A helical minibinder against an ImmA/IrrE family metallo-endopeptidase

A surface that mixes hydrocarbon with charge asks a binder to cover the nonpolar side chains without stranding the polar groups beside them. The site on this ImmA/IrrE family metallo-endopeptidase from Bifidobacterium indicum posed that problem: its strands carried aromatic, aliphatic and basic side chains, while nearby loops offered more hydrocarbon and exposed backbone. All structures were computed, and every change in binding reflects a prediction about the interface rather than a measurement.

Target sequence: MRTTGTTYQPTRNSYDAFLLEAEQLGVGVKERNLGSGLCGFYLDQVKTIVIDGNLFDFQKRCVLCHELCHARYRDTGISLMVSKEETRARRETALRLIDPESYKTAELAYDGDLFQMASELNVTFQVLKDFQKLLVMDKGIIYRTLR

Starting binder, 77 residues: PEKLIRNIRLLLILVHALENGDEELIKIMVSAIKAIFKDSSKEEREAMLKAIQVFKKNAGKEVAEQLEKLYEELKKQ

Modelled complex:
């Protein structure tokens, strides 16, 4: 078996790991000033993800993960309202970014304090709330993982 | 429907880019809008052209001029 121990490998599910994933999909990632009200989007027509450059690093990580879901499925909509594409992207983002064991530890450590838990898990409130919603609604996957 | 809302959103982002003189973002948005227009039905094309005129009417002079250029380029297709 050949080893390539000198190849840089970013931490799993880090921003840099997601940048490599975008590259593998042939998708460009650009950080631009988008103003208020829009954190990022994916344009399948030009294979480009745009992320608001004014976000904090943890927000950029969550946004890039979300837009990568749209890129993988070649979604053509810009996220505006609850849709099947947006629901899928939010579900997949929450499940990728929150490890169930880490969630359990954080919930016990902080007595369910959303701010402290989101900070510990390095995610936005929205991603954390999406994960919590999945615990209630998708008993088969989330429930099994937490036990 | 969802396509109309998407197209309105794309135009809003383009207007933002034009107002800020963000040339890279302008290129991205114009390229996406042209590609969408090419693949759109006659009704969708007409709706997009109408939306551009609405944004032009409410824009400052410089942005309105750029929106008119886009409108004319799209009509030629």
């Amino acid at each position: 078996m050949r080893t390539t121990g000198t190849t840089y490998q970013p931490t799993r599910n880090s921003y840099d790991a997601f940048l490599l994933e975008a590259e593998q999909l042939g998708v460009g990632v650009k950080e631009r000033n988008l103003g208020s009200g829009l954190c990022g989007f994916y344009l399948d027509q030009v294979k480009t993800i745009v992320i608001d450059g004014n976000l904090f690093d943890f927000q950029k990580r969550c946004v890039l993960c979300h837009e990568l879901c749209h890129a993988r499925y070649r979604d053509t909509g810009i996220s505006l309202m609850v849709s099947k594409e947006e629901t899928r992207a939010r579900r997949e983002t929450a499940l990728r970014l929150i490890d169930p064991e880490s969630y359990k530890t954080a919930e016990l450590a902080y007595d369910g304090d959303l701010f402290q838990m989101a900070s510990e898990l390095n995610v936005t409130f929205q991603v954390l709330k999406d994960f919590q919603k999945l615990l209630v609604m998708d008993k088969g996957i989330i429930y099994r993982t937490l036990r | 429907p969802e396509k109309l809302i998407r197209n309105i959103r794309l135009l809003l982002i383009l207007v933002h880019a034009l107002e800020n003189g963000d040339e890279e973002l302008i290129k991205i948005m114009v390229s996406a809008i042209k590609a969408i227009f090419k693949d759109s039905s006659k009704e969708e094309r007409e709706a997009m052209l109408k939306a551009i005129q609405v944004f032009k009417k409410n824009a400052g002079k410089e942005v309105a001029e750029q929106l008119e250029k886009l409108y004319e380029e799209l009509k030629k297709q």

The binder's first helix ran past the target's Leu34, Leu38, Phe41 and the loop around Ile78. Its second helix lay against the target's Lys30, Arg32, Phe41, Leu43, Gln45 and Val46. Each trial modified the running best, initially the starting design, and was compared with it.

Trial 1 made the substitution R9V in the first helix, where the binder's Arg9 had rested against the target's Leu80. The variant showed better predicted binding and became the running best. Val9 touched both Ile78 and Leu80 of the target, and the binder's Arg6 also reached Ile78. A compact hydrocarbon probably suited these two aliphatic neighbors better than a long, charged side chain.

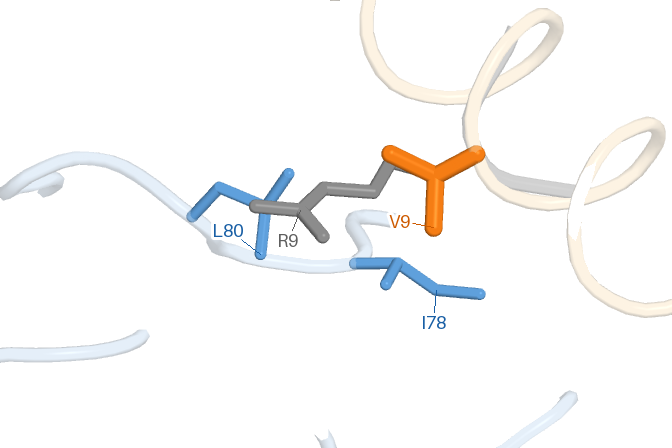
R9V beside the target's Ile78 and Leu80, with the old side chain gray, the new one orange and target residues blue. The close-ups each come from a single predicted structure, whose polar contacts are dashed; only those that persist from model to model count as bonds in the text.

Trial 2 combined L25I, A32L and I36F in the second helix. The binder's Leu25 had touched the target's Arg32, Ala32 had met Leu43 and Val46, and Ile36 had met Gln45. The prediction flagged a possible large loss of affinity, and the set was discarded. The variant could not be placed reliably on the target. Altered branching or added bulk may have spoiled the fit, but no one substitution could be blamed.

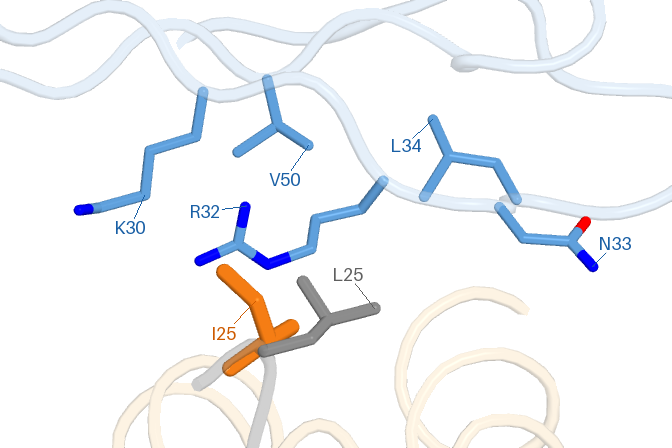
L25I with the target's Lys30, Arg32, Asn33, Leu34 and Val50.

Trial 3 introduced E2R, R6D and I36R. The binder's Glu2 had lacked a steady partner, Arg6 had touched the target's Ile78 and hydrogen-bonded to the backbone of Thr76, and Ile36 had lain against Gln45. Together they were predicted to benefit binding, and all three entered the running best. Arg2 reached the target's Ser83, while Arg36 only grazed Gln45 and Thr76. Asp6 sat against Gly77 and Ile78 and hydrogen-bonded to the backbone of Ile78 and Ser79. A short carboxylate is a good acceptor for a loop's amide hydrogens, which may explain some of the gain, although Asp6 was not tested alone.

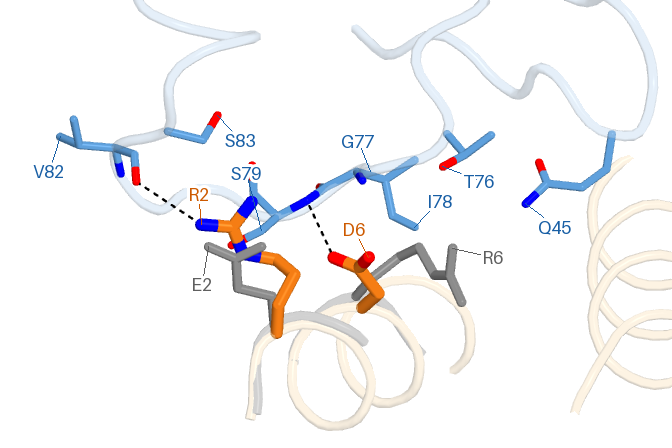
R6D and E2R with target residues including Thr76, Gly77, Ile78, Ser79 and Ser83.

Trial 4 joined I5R, I13V and D39E. The binder's Ile5 had touched the target's Met81, Ile13 had spanned Leu38 and Phe41, and Asp39 had made no lasting contact. Modelled binding was essentially unchanged, so the running best stood. Arg5 still met Met81, Val13 kept Phe41 but lost Leu38, and Glu39 brushed Gln45. Elsewhere the binder's Arg2 paired with the target's Glu85, and His16 hydrogen-bonded to the backbone of Gly35. Small gains and losses may have cancelled.

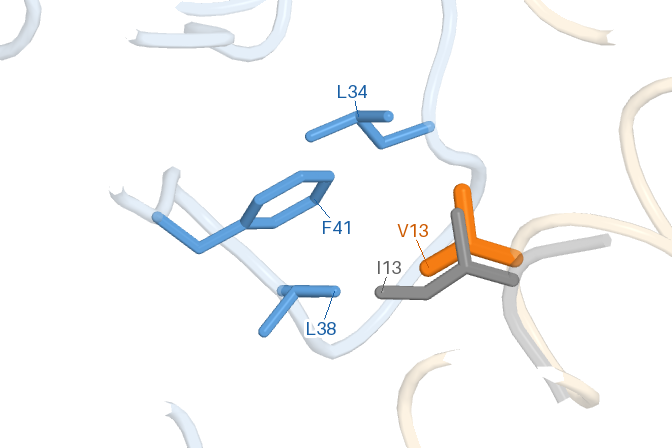
I13V with the target's Leu34, Leu38 and Phe41.

Trial 5 made I5Y, I13W and L25V, replacing binder residues that had touched, respectively, the target's Met81, the Leu38 and Phe41 pair, and Arg32. The calculation signalled a possible steep fall in affinity, and none was kept. Tyr5 added a contact with Ser79, Trp13 with Ile78 and Leu80, and Val25 with Leu34. However, the binder's His16 lost both Asn33 and Leu34 of the target, and Met29 lost Leu43. The new side chains may have shifted the helices, at a cost that the extra contacts did not repay.

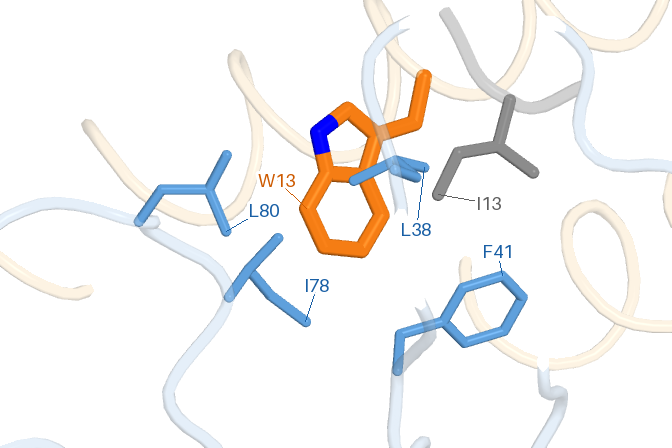
I13W among the target's Leu38, Phe41, Ile78 and Leu80.

Trial 6 made R2K, where the binder's Arg2 had leaned on the target's Ser83. It was predicted to be about neutral for binding and was not adopted. Lys2 formed a salt bridge with the target's Glu85 instead. Either long, positive side chain apparently served at this edge of the site.

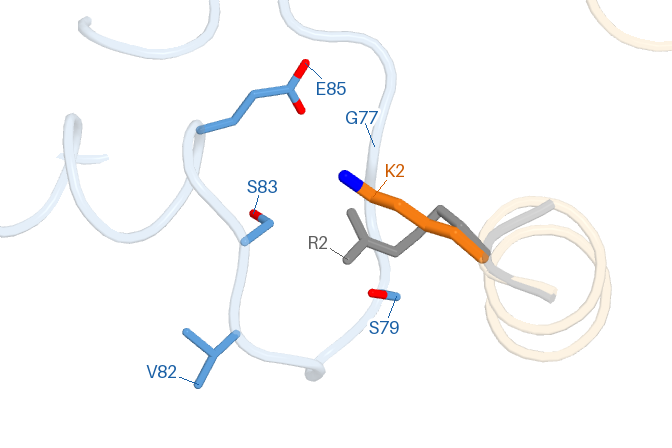
R2K with target residues including Ser83 and Glu85.

Trial 7 combined I8L in the first helix with E62A and K76A in the fourth, at binder positions that had made no steady contact with the target. The variant showed much the same computed binding, and the running best remained. The replacements also stayed clear of the target, which probably explained the indifference.

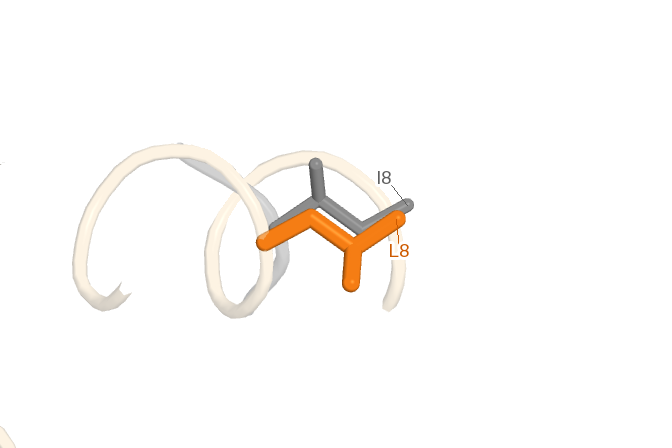
I8L, with no target residue near enough to be drawn.

Trial 8 made S31N in the second helix, where the binder's Ser31 had only skimmed the target's Val46. The prediction suggested little if any effect on affinity, and serine was retained. Asn31 skimmed Val46 too, so one small polar group seemed as good as another at this margin.

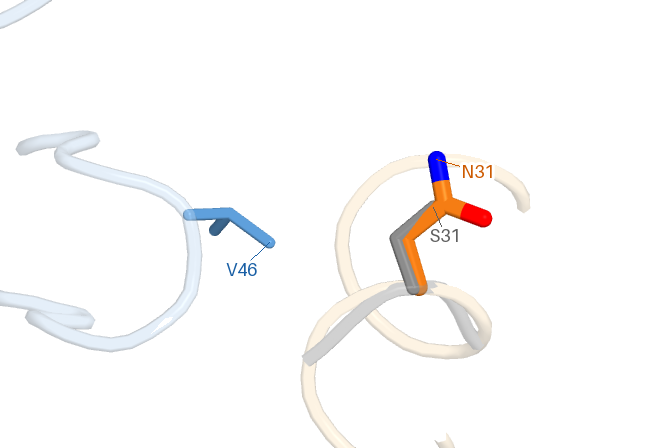
S31N beside the target's Val46.

Trial 9 made E24A. The binder's Glu24 had formed salt bridges with the target's Lys30 and Arg32 and had also lain against Arg32. The substitution was predicted to be detrimental to binding and was set aside. Ala24 made only faint contact with Arg32. The likely cost was the removal of a carboxylate that had served two positive charges at once.

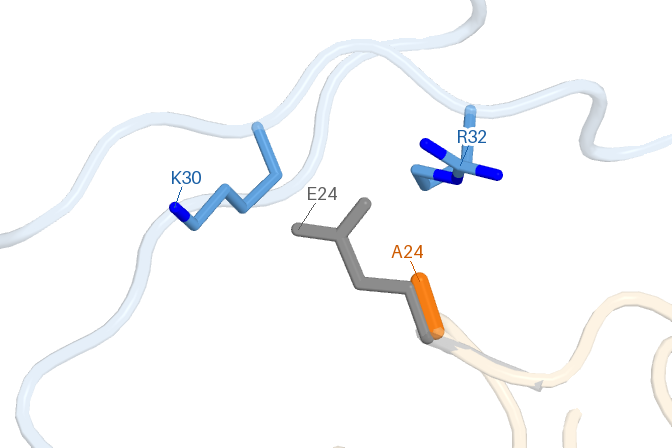
E24A with the target's Lys30 and Arg32.

Trial 10 brought together E24Q, M29F and A32N. The binder's Glu24 had bridged the target's Lys30 and Arg32, Met29 had covered Phe41 and Leu43, and Ala32 had touched Leu43 and Val46. The variant showed far poorer predicted binding and was dropped. No dependable arrangement of the complex emerged. The lost charge, the rigid ring and the amide placed among hydrocarbons were all plausible causes, and the trial could not separate them.

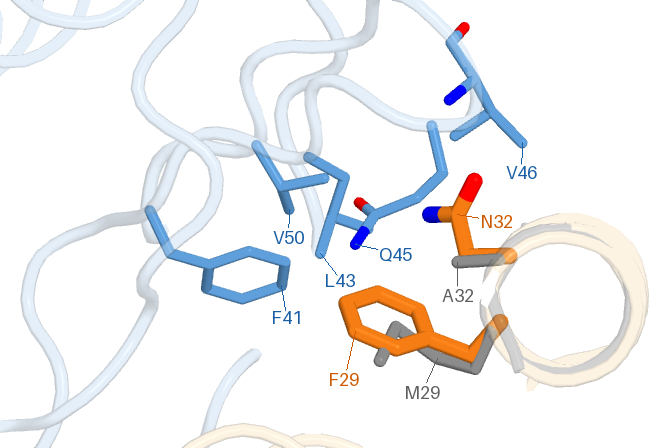
M29F and A32N, with the variant laid onto the earlier design's pose, near the target's Phe41, Leu43, Gln45, Val46 and Val50.

Trial 11 made E24Y, replacing the binder's acidic partner for the target's Lys30 and Arg32. The model flagged a possible large affinity loss, and Glu24 stayed. Tyr24 lay against both residues but could form neither salt bridge. The binder's Leu25 also lost the target's Arg32, and Ala32 lost Val46. Tyrosine fared worse than alanine, perhaps because it both removed the charge and displaced neighboring contacts.

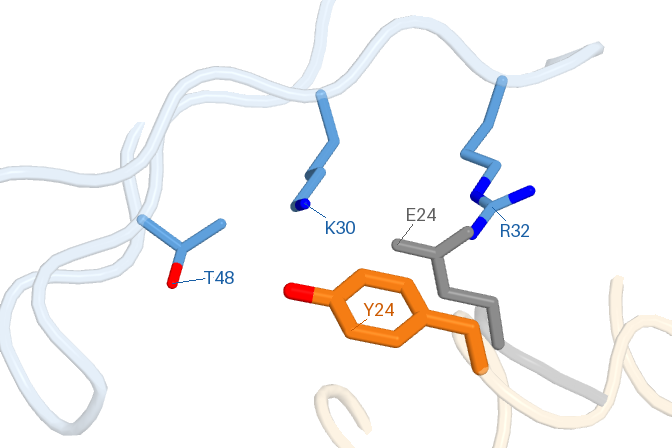
E24Y with the target's Lys30, Arg32 and Thr48.

Trial 12 made L25S, where the binder's Leu25 had rested on the target's Arg32. The substitution was predicted to be strongly detrimental to binding and was rejected. The binder's position on the target became uncertain. Arginine has a hydrocarbon stem, which leucine probably covered in a way serine could not. The earlier isoleucine and valine variants hinted that shape mattered too, though both carried other substitutions.

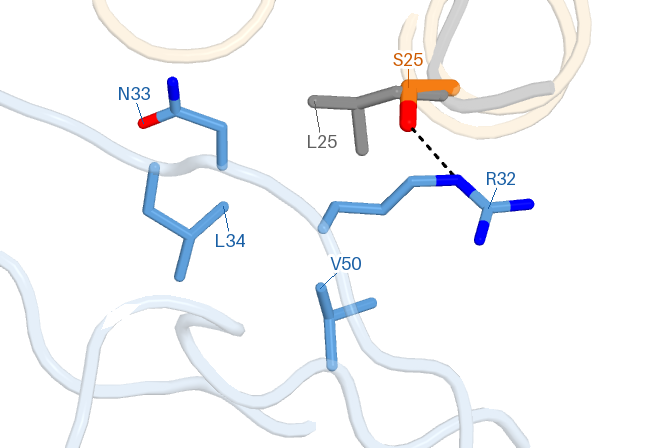
L25S with the target's Arg32, Asn33, Leu34 and Val50.

Trial 13 made I28D. In the running best, the binder's Ile28 had lain against the target's Lys30 and Thr48. The variant showed much poorer modelled binding and was not carried forward. Asp28 formed a salt bridge with Lys30 but no longer met Thr48, and the binder's Ala32 lost the target's Val46. The ion pair apparently could not make up for lost nonpolar contact and the cost of stripping water from a carboxylate.

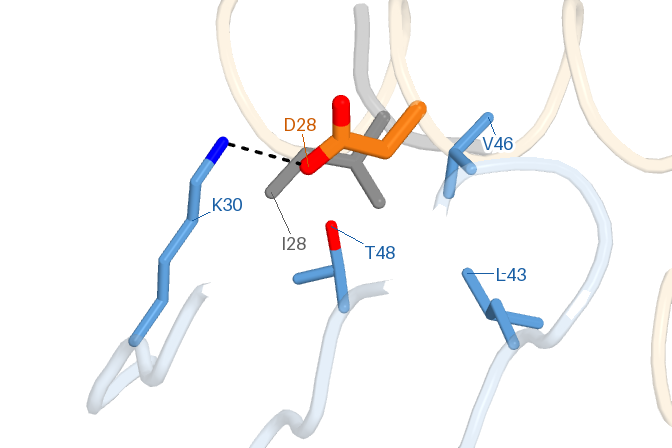
I28D with the target's Lys30, Leu43, Val46 and Thr48.

Trial 14 combined R2K, I28M and A32V. The binder's Arg2 had touched the target's Ser83, Ile28 had met Lys30 and Thr48, and Ala32 had met Leu43 and Val46. The prediction pointed to a possible sharp drop in affinity, so the running best was unchanged. Lys2 barely reached the target, while Met28 added contacts with Leu43 and Val46, and Val32 with Gln45. The binder's Leu25 lost the target's Arg32, and Ala35 lost Gln45. Since R2K alone had been neutral, suspicion fell on the other two, which may have crowded the second helix.

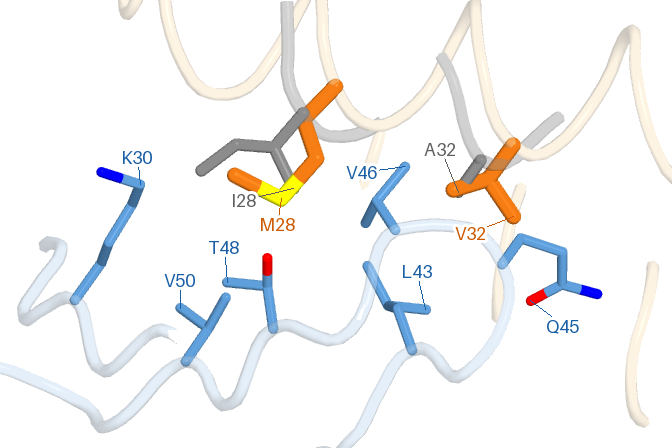
I28M and A32V with target residues including Lys30, Leu43, Gln45, Val46 and Thr48.

Trial 15 made D22E in the loop between the first two helices, where the binder's Asp22 had formed a salt bridge with the target's Arg32. It was predicted to harm binding greatly and was not kept. Glu22 only brushed Arg32 and Asn33. New contacts, from the binder's Arg2 to the target's Glu85 and from Leu25 to Leu34, did not compensate. The charge was the same, so one extra methylene had probably carried it out of position.

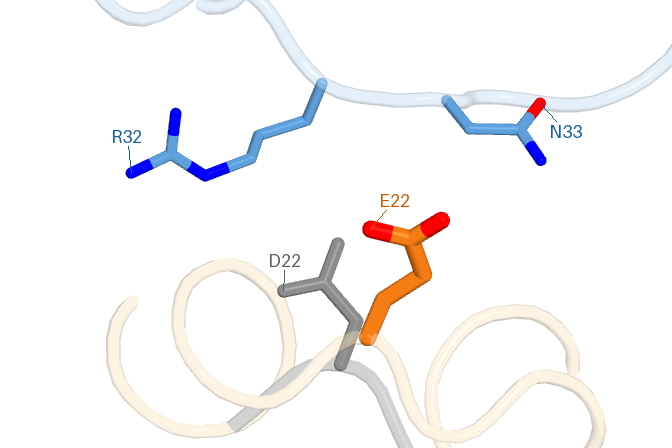
D22E with the target's Arg32 and Asn33.

Trial 16 made R2L, replacing the binder residue that had touched the target's Ser83. The variant showed poorer computed binding, and Arg2 remained. Leu2 found no steady partner. Taken with the tolerance for lysine, this suggested that the polar rim near the target's Ser83 and Glu85 preferred a long, positive side chain.

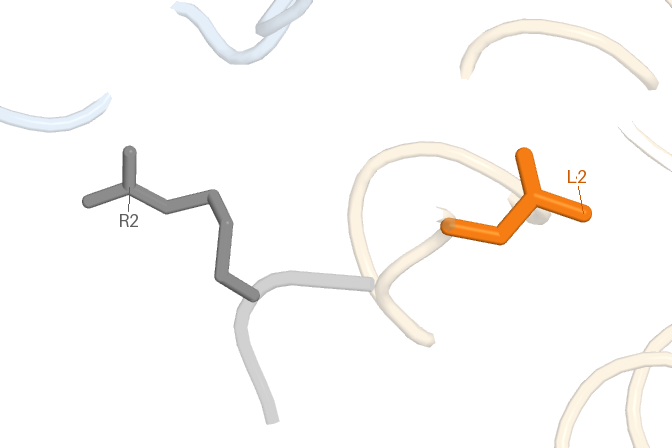
R2L, with the old binder laid onto the new pose and no target residue near enough to be drawn.

Trial 17 joined D22W, M29L and A35L. The binder's Asp22 had paired with the target's Arg32, Met29 had covered Phe41 and Leu43, and Ala35 had touched Gln45. The calculation flagged a possible severe loss of affinity, and the set was discarded. No trustworthy binding geometry was found. Removing Asp22 may have been enough, given the glutamate result, but the two leucines could also have contributed.

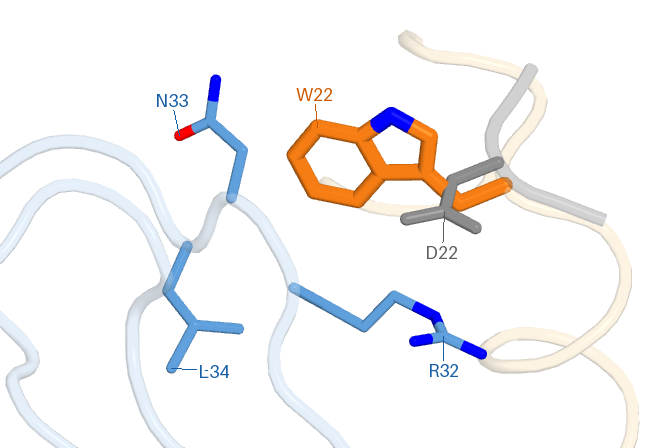
D22W with the target's Arg32, Asn33 and Leu34.

The best design overall was the one from trial 3, carrying E2R, R6D, R9V and I36R. It was predicted to bind far better than the starting design, and its interface was modelled with confidence.

Final sequence: PRKLIDNIVLLLILVHALENGDEELIKIMVSAIKARFKDSSKEEREAMLKAIQVFKKNAGKEVAEQLEKLYEELKKQ

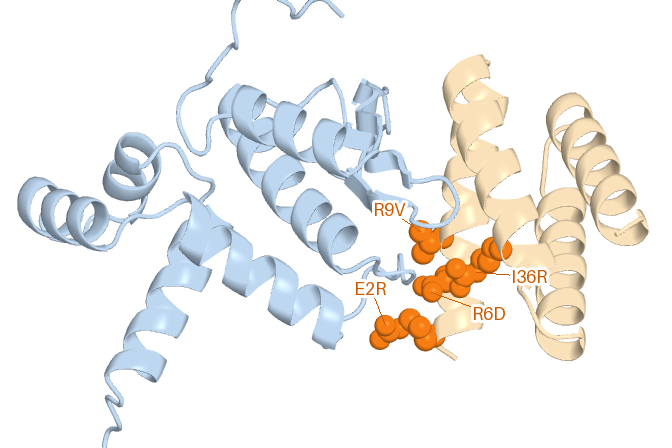
The final complex, with the target pale blue, the binder pale orange and side chains that differ from the start as orange spheres.

The predictions favored a binder that met the target's Lys30 and Arg32 with both charge and hydrocarbon. Aspartate at binder position 22 and glutamate at 24 supplied the salt bridges, while Leu25 and Ile28 supplied nonpolar contact. Lengthening the first acid, removing the second or making either hydrophobic residue polar lowered predicted binding. Beside the target's Phe41, Leu43, Gln45 and Val46, the binder's Met29, Ala32 and Ala35 were best left alone, although their replacements were tried only in combinations.

Along the first helix, the predictions favored aliphatic side chains at binder positions 9, 10 and 13, facing the target's Ile78, Leu38 and Phe41, with His16 holding the backbone of Asn33. They preferred arginine or lysine to leucine at position 2 and, on the evidence of a joint change, aspartate at 6 against the backbone of the target's Ile78 and Ser79. They argued against adding bulk or a new ion pair at the expense of contacts that already fitted.